How can a nanobody grip a patch of strands and loops where acidic and basic side chains lie among oily and aromatic ones? It must cover the nonpolar surface without stranding charges or hydrogen-bonding groups that would otherwise have water as a partner. The target here is small ribosomal subunit protein uS8 from Campylobacter fetus subsp. fetus.

Target sequence: MINDLISDGLTRIRNASMRRLDTTKLLHSNVVEATLKILANKSYIESYNVVEEGNKKFINVVLKYDERGRSVINELKRVSKPGRRVYQGRDEIKRFKNGYGTIIVSTSKGVLSNDEAHKAGVGGEVLCTVW

Starting nanobody: QVQLQESGGGLVQPGGSLTLSCAASGYGNDVLMSGWFRQAPGKENEGVAAITVSTGRTTYADSVKGRFTISRDNAKDTVYLRMNSLKPEDTAIYYCASLSIDFEEIELKVYWGQGTQVTVSS

The predicted pose of the binder on its target:
């Protein structure tokens, strides 16, 4: 059983991007899907769709590349892990993030980017960073 | 706890050059990114340049592309900003910043230097 579906999903995206694949398949969870929604909204992936096969769900992710065929994701880093949680206060990072990527945070109001979490007045657990 | 110290600021004529440096000291953190920000009188703080520690990829504000170069010496925990072709509108206090995981509080934090003044006077 995979104990960290976020880490598994980020690894699959990273590996597929290194191989320059068009798509990759992730195991579904609500948190993974919400993370992918942020990645799509920030243009780090082209799109995603949830697929059901029998009684199982997975997510098909369409990867994105620049004009030179390189992944638009420069770095995708898992921050908080089951054995070591990392948190962020709501105002801590606003000034630094301008133009430098996205921090994805699990909050009481859902999985949000750091600018969305700041706007909503919440902090939370830092799941990953992308840029 | 991390402390950042900028140096290299000063007064320079338009078209001139300066190199800023930012030395990090302290321990108990994992640095993800380093960057430079600036604040001109009466204006909001703006990002100038950033560099990732793991991949070395860089990002620049449009206003400085082609004139400024950010680099990092990982062995010295020092980040540099080489500024060429300076203009009066580059006049500002320049701050270095570090996005880090703080091991003591187990928290993602931004650390800031005290700032160094750059003045470009015609």
């Amino acid at each position: 059983m995979i104990n960290d579906l976020i880490s598994d999903g980020l690894t699959r995206i990273r590996n597929a991007s290194m191989r320059r694949l068009d798509t990759t398949k992730l195991l579904h969870s609500n948190v993974v899907e919400a993370t992918l929604k942020i990645l799509a909204n920030k243009s780090y992936i082209e799109s995603y769709n949830v697929v059901e096969e029998g009684n199982k769900k997975f997510i098909n992710v369409v990867l994105k590349y620049d004009e030179r065929g390189r992944s638009v994701i420069n770095e995708l880093k898992r921050v908080s892990k089951p054995g070591r949680r990392v948190y962020q206060g709501r105002d801590e990072i606003k000034r630094f993030k301008n133009g430098y990527g996205t921090i994805i945070v699990s909050t009481s109001k859902g999985v949000l980017s750091n600018d969305e979490a700041h706007k909503a007045g919440v902090g939370g657990e830092v799941l990953c960073t992308v840029w | 706890q991390v402390q950042l110290q900028e140096s290299g600021g000063g007064l320079v004529q338009p078209g001139g050059s300066l190199t800023l440096s930012c030395a990090a000291s302290g321990y108990g953190n994992d640095v993800l990114m380093s960057g430079w920000f600036r604040q001109a009188p009466g204006k909001e703080n703006e990002g100038v340049a950033a560099i990732t520690v793991s991949t070395g990829r860089t990002t620049y504000a449009d206003s400085v592309k082609g004139r400024f170069t950010i680099s990092r010496d990982n062995a010295k925990d020092t980040v540099y900003l080489r500024m060429n072709s300076l203009k009066p509108e580059d006049t500002a206090i320049y701050y270095c910043a570090s996005l880090s995981i703080d091991f003591e509080e187990i928290e993602l934090k931004v650390y800031w230097g005290q700032g160094t003044q750059v003045t470009v006077s015609s």

Every structure and outcome below is a computed prediction about the interface, not a measurement. Numbering runs sequentially along each chain, without an antibody scheme. Each variant makes one replacement in the parent, the best nanobody so far. The first parent is the starting design, which has no reliably placed binding pose.

Q: What does S34→Y do in CDR1?

A: The variant ranks level with the parent. The bulky new ring finds no consistent partner on the target, so serine stays.

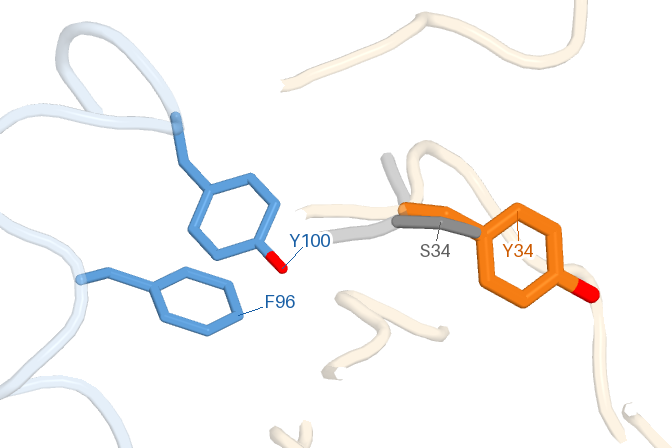
S34→Y with target F96 and Y100; in all close-ups the old side chain is gray, the new one orange and target residues blue. Dashes in these pictures mark polar contacts in a single prediction; the discussion ignores those that don't recur across predictions.

Q: How does L99→S in CDR3 fare?

A: It ranks worse, and leucine is kept. A hydrophobic side chain gives way to a small polar one, but neither complex is modelled reliably enough for contacts to explain the result.

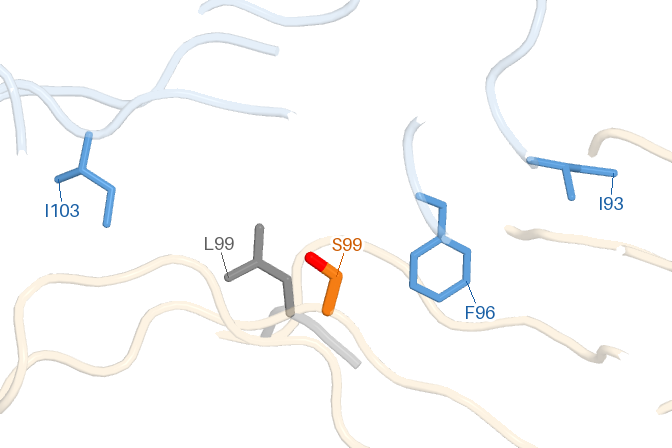
L99→S with target I93, F96 and I103.

Q: What about L108→H, also in CDR3?

A: Histidine is expected to hurt and is dropped. The pose is uncertain both before and after, so no particular contact can be blamed.

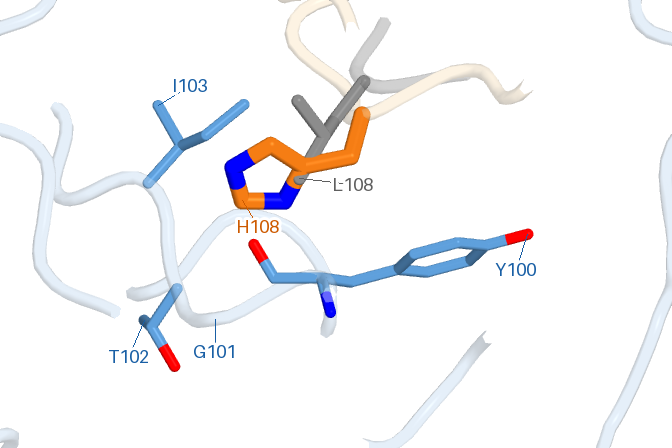
L108→H, with the old binder laid onto the new pose, beside target Y100, G101, T102 and I103.

Q: What follows from reversing a CDR3 charge with E107→R?

A: A predicted gain, and this variant becomes the parent. A defined pose emerges, with the arginine forming a salt bridge to target E92. The original glutamate would probably have been repelled by that acidic helix residue.

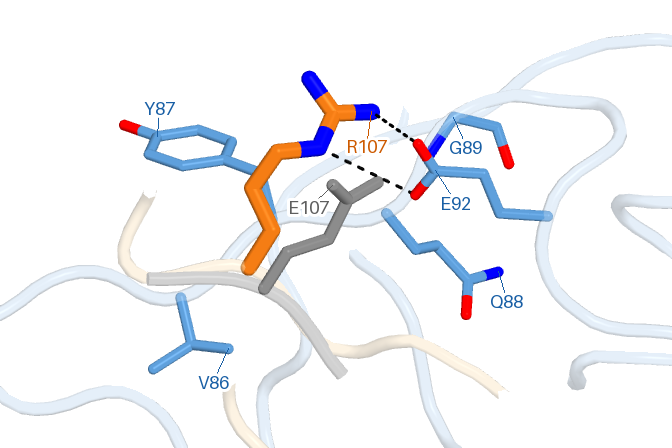
E107→R with target V86, Y87, Q88, G89 and E92.

Q: How does L99→P compare with this parent?

A: It is inferior by the score and is discarded. The parent's leucine rests against target I103, whereas proline leaves the pose uncertain. Since serine also ranked worse, the position seems to need leucine's hydrophobic reach; proline may distort the backbone too.

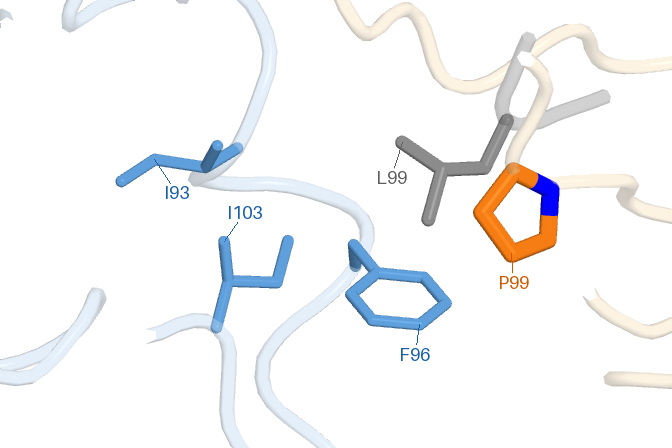
L99→P with target I93, F96 and I103.

Q: What is the effect of L32→T in CDR1?

A: It is predicted to impair binding, so leucine remains. Leucine lies against target K77, whose long carbon chain offers a greasy surface. With the shorter, more polar threonine there is no dependable pose, perhaps because that packing helps position the nanobody.

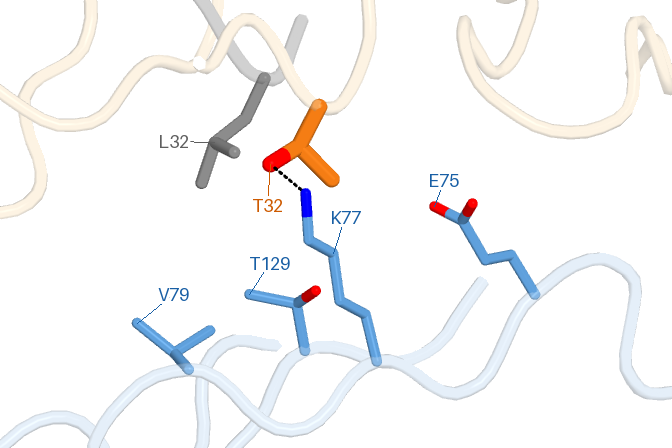
L32→T with target E75, K77, V79 and T129.

Q: Where does R57→S in CDR2 rank?

A: It ranks better and is carried forward. Arginine leans on target N74, which serine only grazes, but binder T52 gains a hydrogen bond to target E75. Removing bulk may let CDR2 settle more comfortably, even though binder E105 now lies near the like-charged target E92.

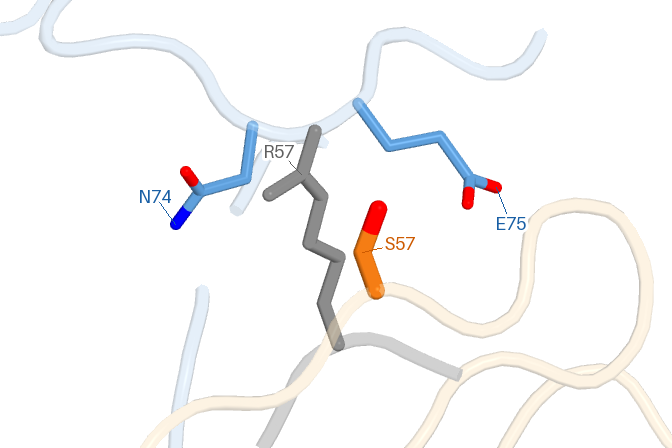
R57→S with target N74 and E75.

Q: What does I106→Q do in CDR3?

A: Glutamine is expected to help and joins the parent. The backbone hydrogen bond to target Y87 survives, while side-chain packing on target V86 goes, as does binder R107's packing on target Y87. In exchange, binder I101 reaches target V79, and binder E105 is no longer close to target E92. The benefit plausibly comes from this rearrangement of the loop.

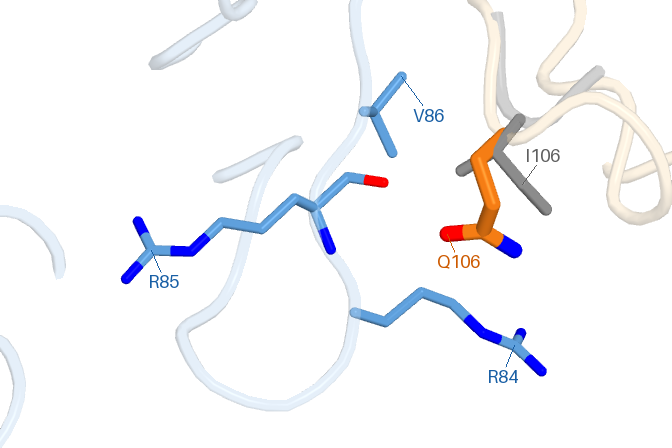
I106→Q with target R84, R85 and V86.

Q: How does K109→R in CDR3 turn out?

A: No real change is predicted, and lysine stays. Lysine scarcely meets target E92, while arginine forms a salt bridge with it, and binder R107 regains its contact with target Y87. The added bridge may be worth little because R107 already pairs with that glutamate.

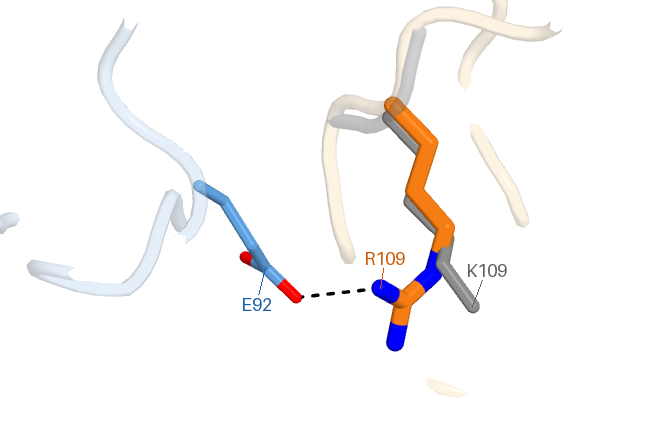
K109→R with target E92.

Q: What happens with V110→Y, near the end of CDR3?

A: The variant is superior by the score and becomes the parent. Valine contacts target F96, while the larger tyrosine spans both F96 and K94; a flat ring suits an aromatic neighbour and a lysine's carbon chain alike.

The framework also engages: binder E46 packs against target K97 and hydrogen-bonds to N98, and the binder G47 backbone bonds to target Y100. Together these apparently outweigh the lost packing of binder M33, T59 and L99 on target Y100, W131 and F96, respectively.

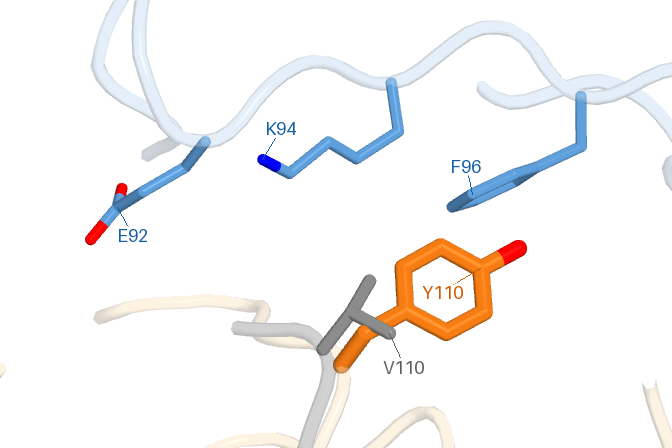
V110→Y with target E92, K94 and F96.

Q: What comes of M33→R in CDR1?

A: A predicted loss, so methionine is retained. Both side chains lie against target W131, and arginine adds a hydrogen bond to the target Y100 backbone. However, binder T55 loses target E75 and binder Y110 loses target K94. Fitting a charge beside the tryptophan may cost more than the new bond repays.

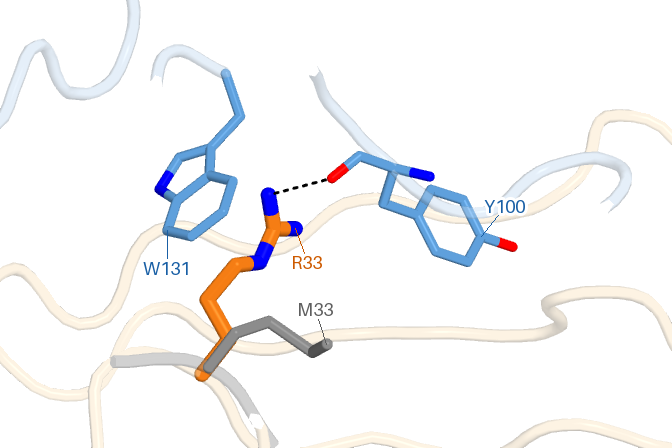
M33→R with target Y100 and W131.

Q: How does T52→H in CDR2 compare?

A: It ranks worse and is set aside. Threonine nestles against target E75 and W131. Histidine keeps W131 and hydrogen-bonds to it, but gives up E75, while binder M33 leaves W131 and binder L99 leaves target I103. The larger ring probably crowds this corner.

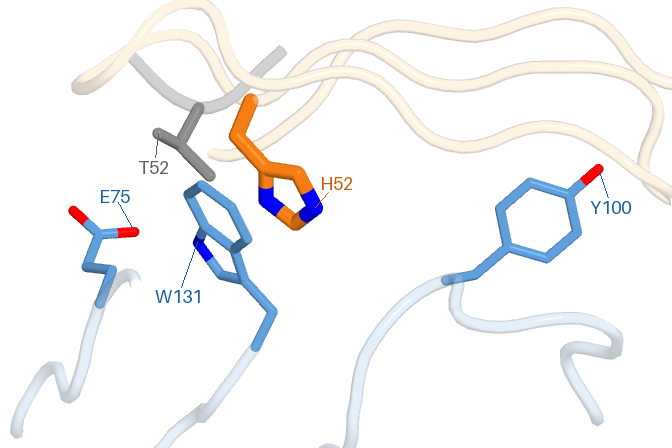
T52→H with target E75, Y100 and W131.

Q: What does adding a hydroxyl through F103→Y do in CDR3?

A: The ranking is essentially unchanged, and phenylalanine stays. Either ring rests on target R84, so the hydroxyl seems to add little. Binder Y110 loses its contact with target K94 without an evident penalty.

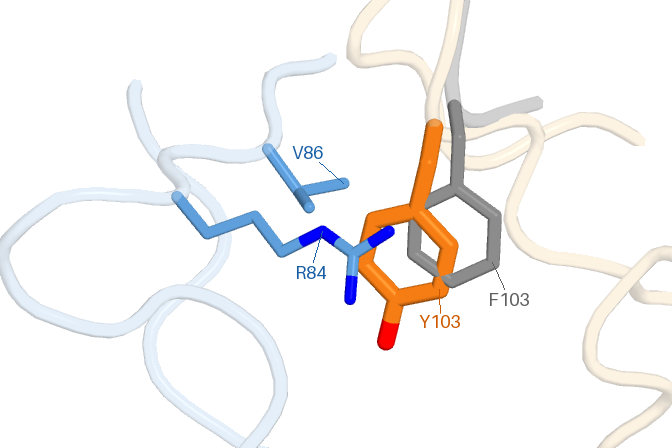
F103→Y with target R84 and V86.

Q: What is the result of L108→A?

A: Alanine is predicted to impair binding and is not adopted. It preserves the backbone hydrogen bonds to target Y87 and Q88 and still touches Q88, but cannot reach target I103 and V126 as leucine does. Binder D30 also loses its salt bridge to target K77, and binder E46 lets go of target K97 and N98. Given histidine's earlier result, this spot appears to need both bulk and hydrophobicity.

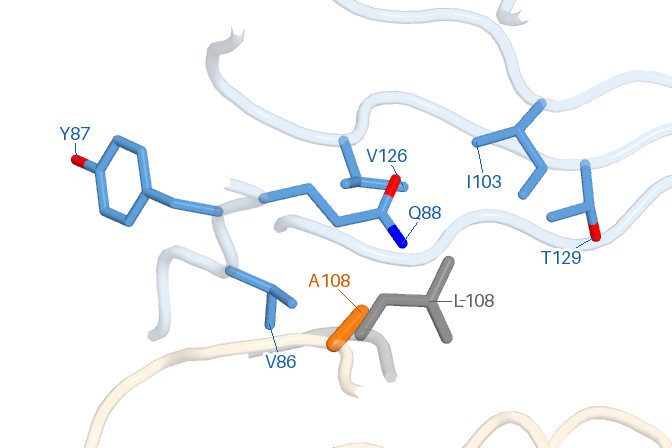
L108→A with target V86, Y87, Q88, I103, V126 and T129.

Q: How does K109→R fare now that the parent carries Y110?

A: Again it is a virtual tie, and the parent stands. Arginine packs against target E92 and makes a salt bridge where lysine only brushes it, reinforcing the idea that this glutamate is already satisfied.

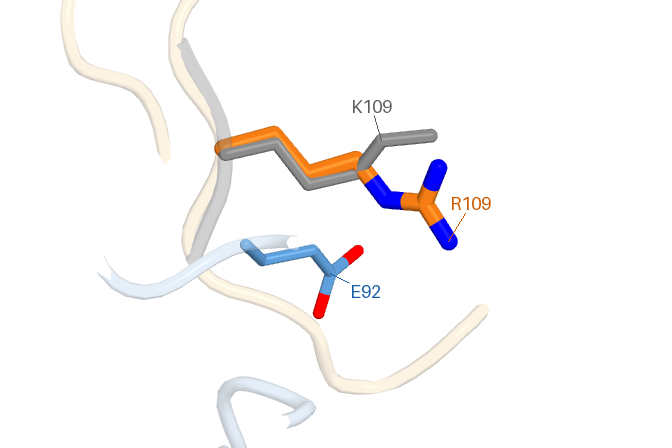
K109→R in the newer parent, with target E92.

Q: What does R107→K do?

A: It ranks about the same, so arginine remains. Lysine keeps the salt bridge to target E92 and packs against that residue instead of target Y87. Although the bridge from binder D30 to target K77 disappears, either positive side chain seems adequate.

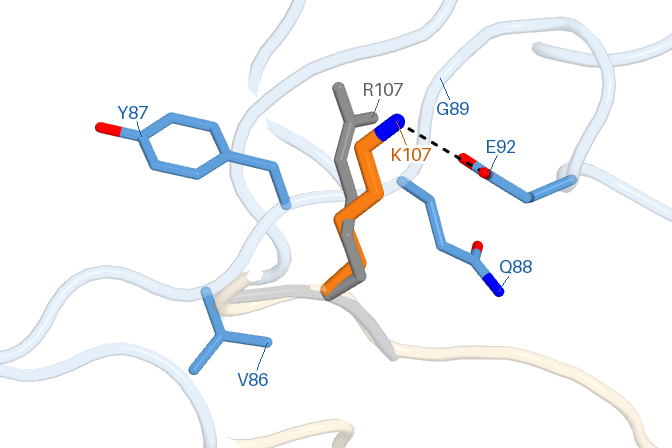
R107→K with target V86, Y87, Q88, G89 and E92.

Q: Where does T59→I in CDR2 rank?

A: It is on a par with the parent, which keeps threonine. Both branched side chains sit against target Y100, and the extra hydrophobicity brings no new contact.

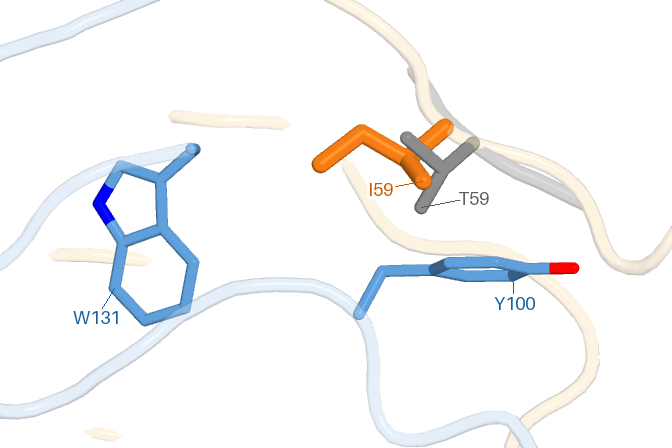
T59→I with target Y100 and W131.

Q: What is the effect of R107→Q?

A: Glutamine is expected to hurt and is left out. It still lies against target Y87 but cannot form the salt bridge to E92. Binder Y110 gains a backbone hydrogen bond to target E92, while binder D30 loses target K77 and binder E46 and G47 lose target K97. With arginine and lysine ranking alike, and glutamate and glutamine each below arginine, positive charge is the likely requirement.

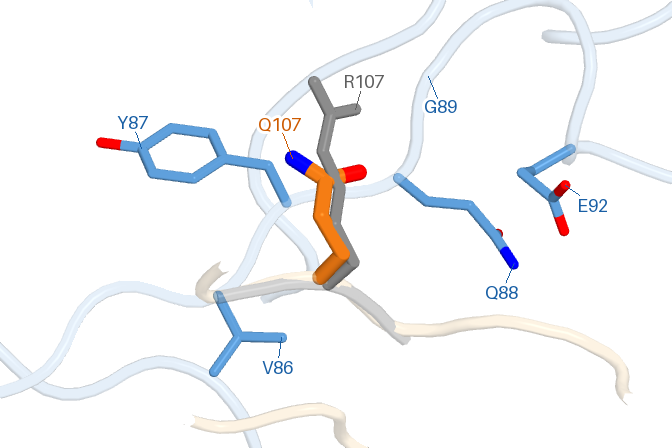
R107→Q with target V86, Y87, Q88, G89 and E92.

The best design overall carries R57→S/I106→Q/E107→R/V110→Y. It ranks far better than the start, though its interface is predicted with only moderate confidence.

Final nanobody: QVQLQESGGGLVQPGGSLTLSCAASGYGNDVLMSGWFRQAPGKENEGVAAITVSTGSTTYADSVKGRFTISRDNAKDTVYLRMNSLKPEDTAIYYCASLSIDFEEQRLKYYWGQGTQVTVSS

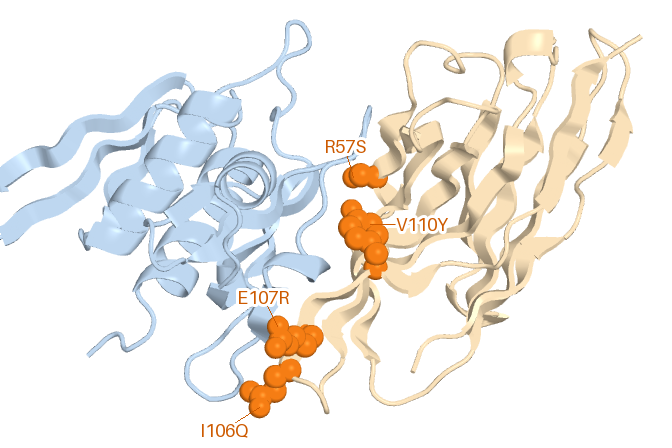
The final complex, with the target pale blue, the binder pale orange and side chains that differ from the start as orange spheres.

The predictions favor a CDR3 that bonds through its backbone to target Y87 and Q88, with a positive side chain at binder 107 for target E92. They favor leucines at binder 99 and 108 against target I103, the latter also reaching V126, and tyrosine at binder 110 across target K94 and F96. Glutamine suits binder 106, and either phenylalanine or tyrosine at binder 103 covers target R84.

Outside CDR3, the models prefer binder L32 on target K77, an uncharged binder M33 on target W131, and compact side chains at binder 52 and 57 near target E75 and N74. Framework contacts with target F96, K97, N98 and Y100 complete the interface, though no replacement tests them directly.

The changes to avoid are removing the positive charge at binder 107, making those leucines smaller or more polar, and pushing bulk or charge toward target W131. Binder E105 ends up near target E92 again, a possible repulsion left untested, while an extra salt bridge to that glutamate brings no predicted gain.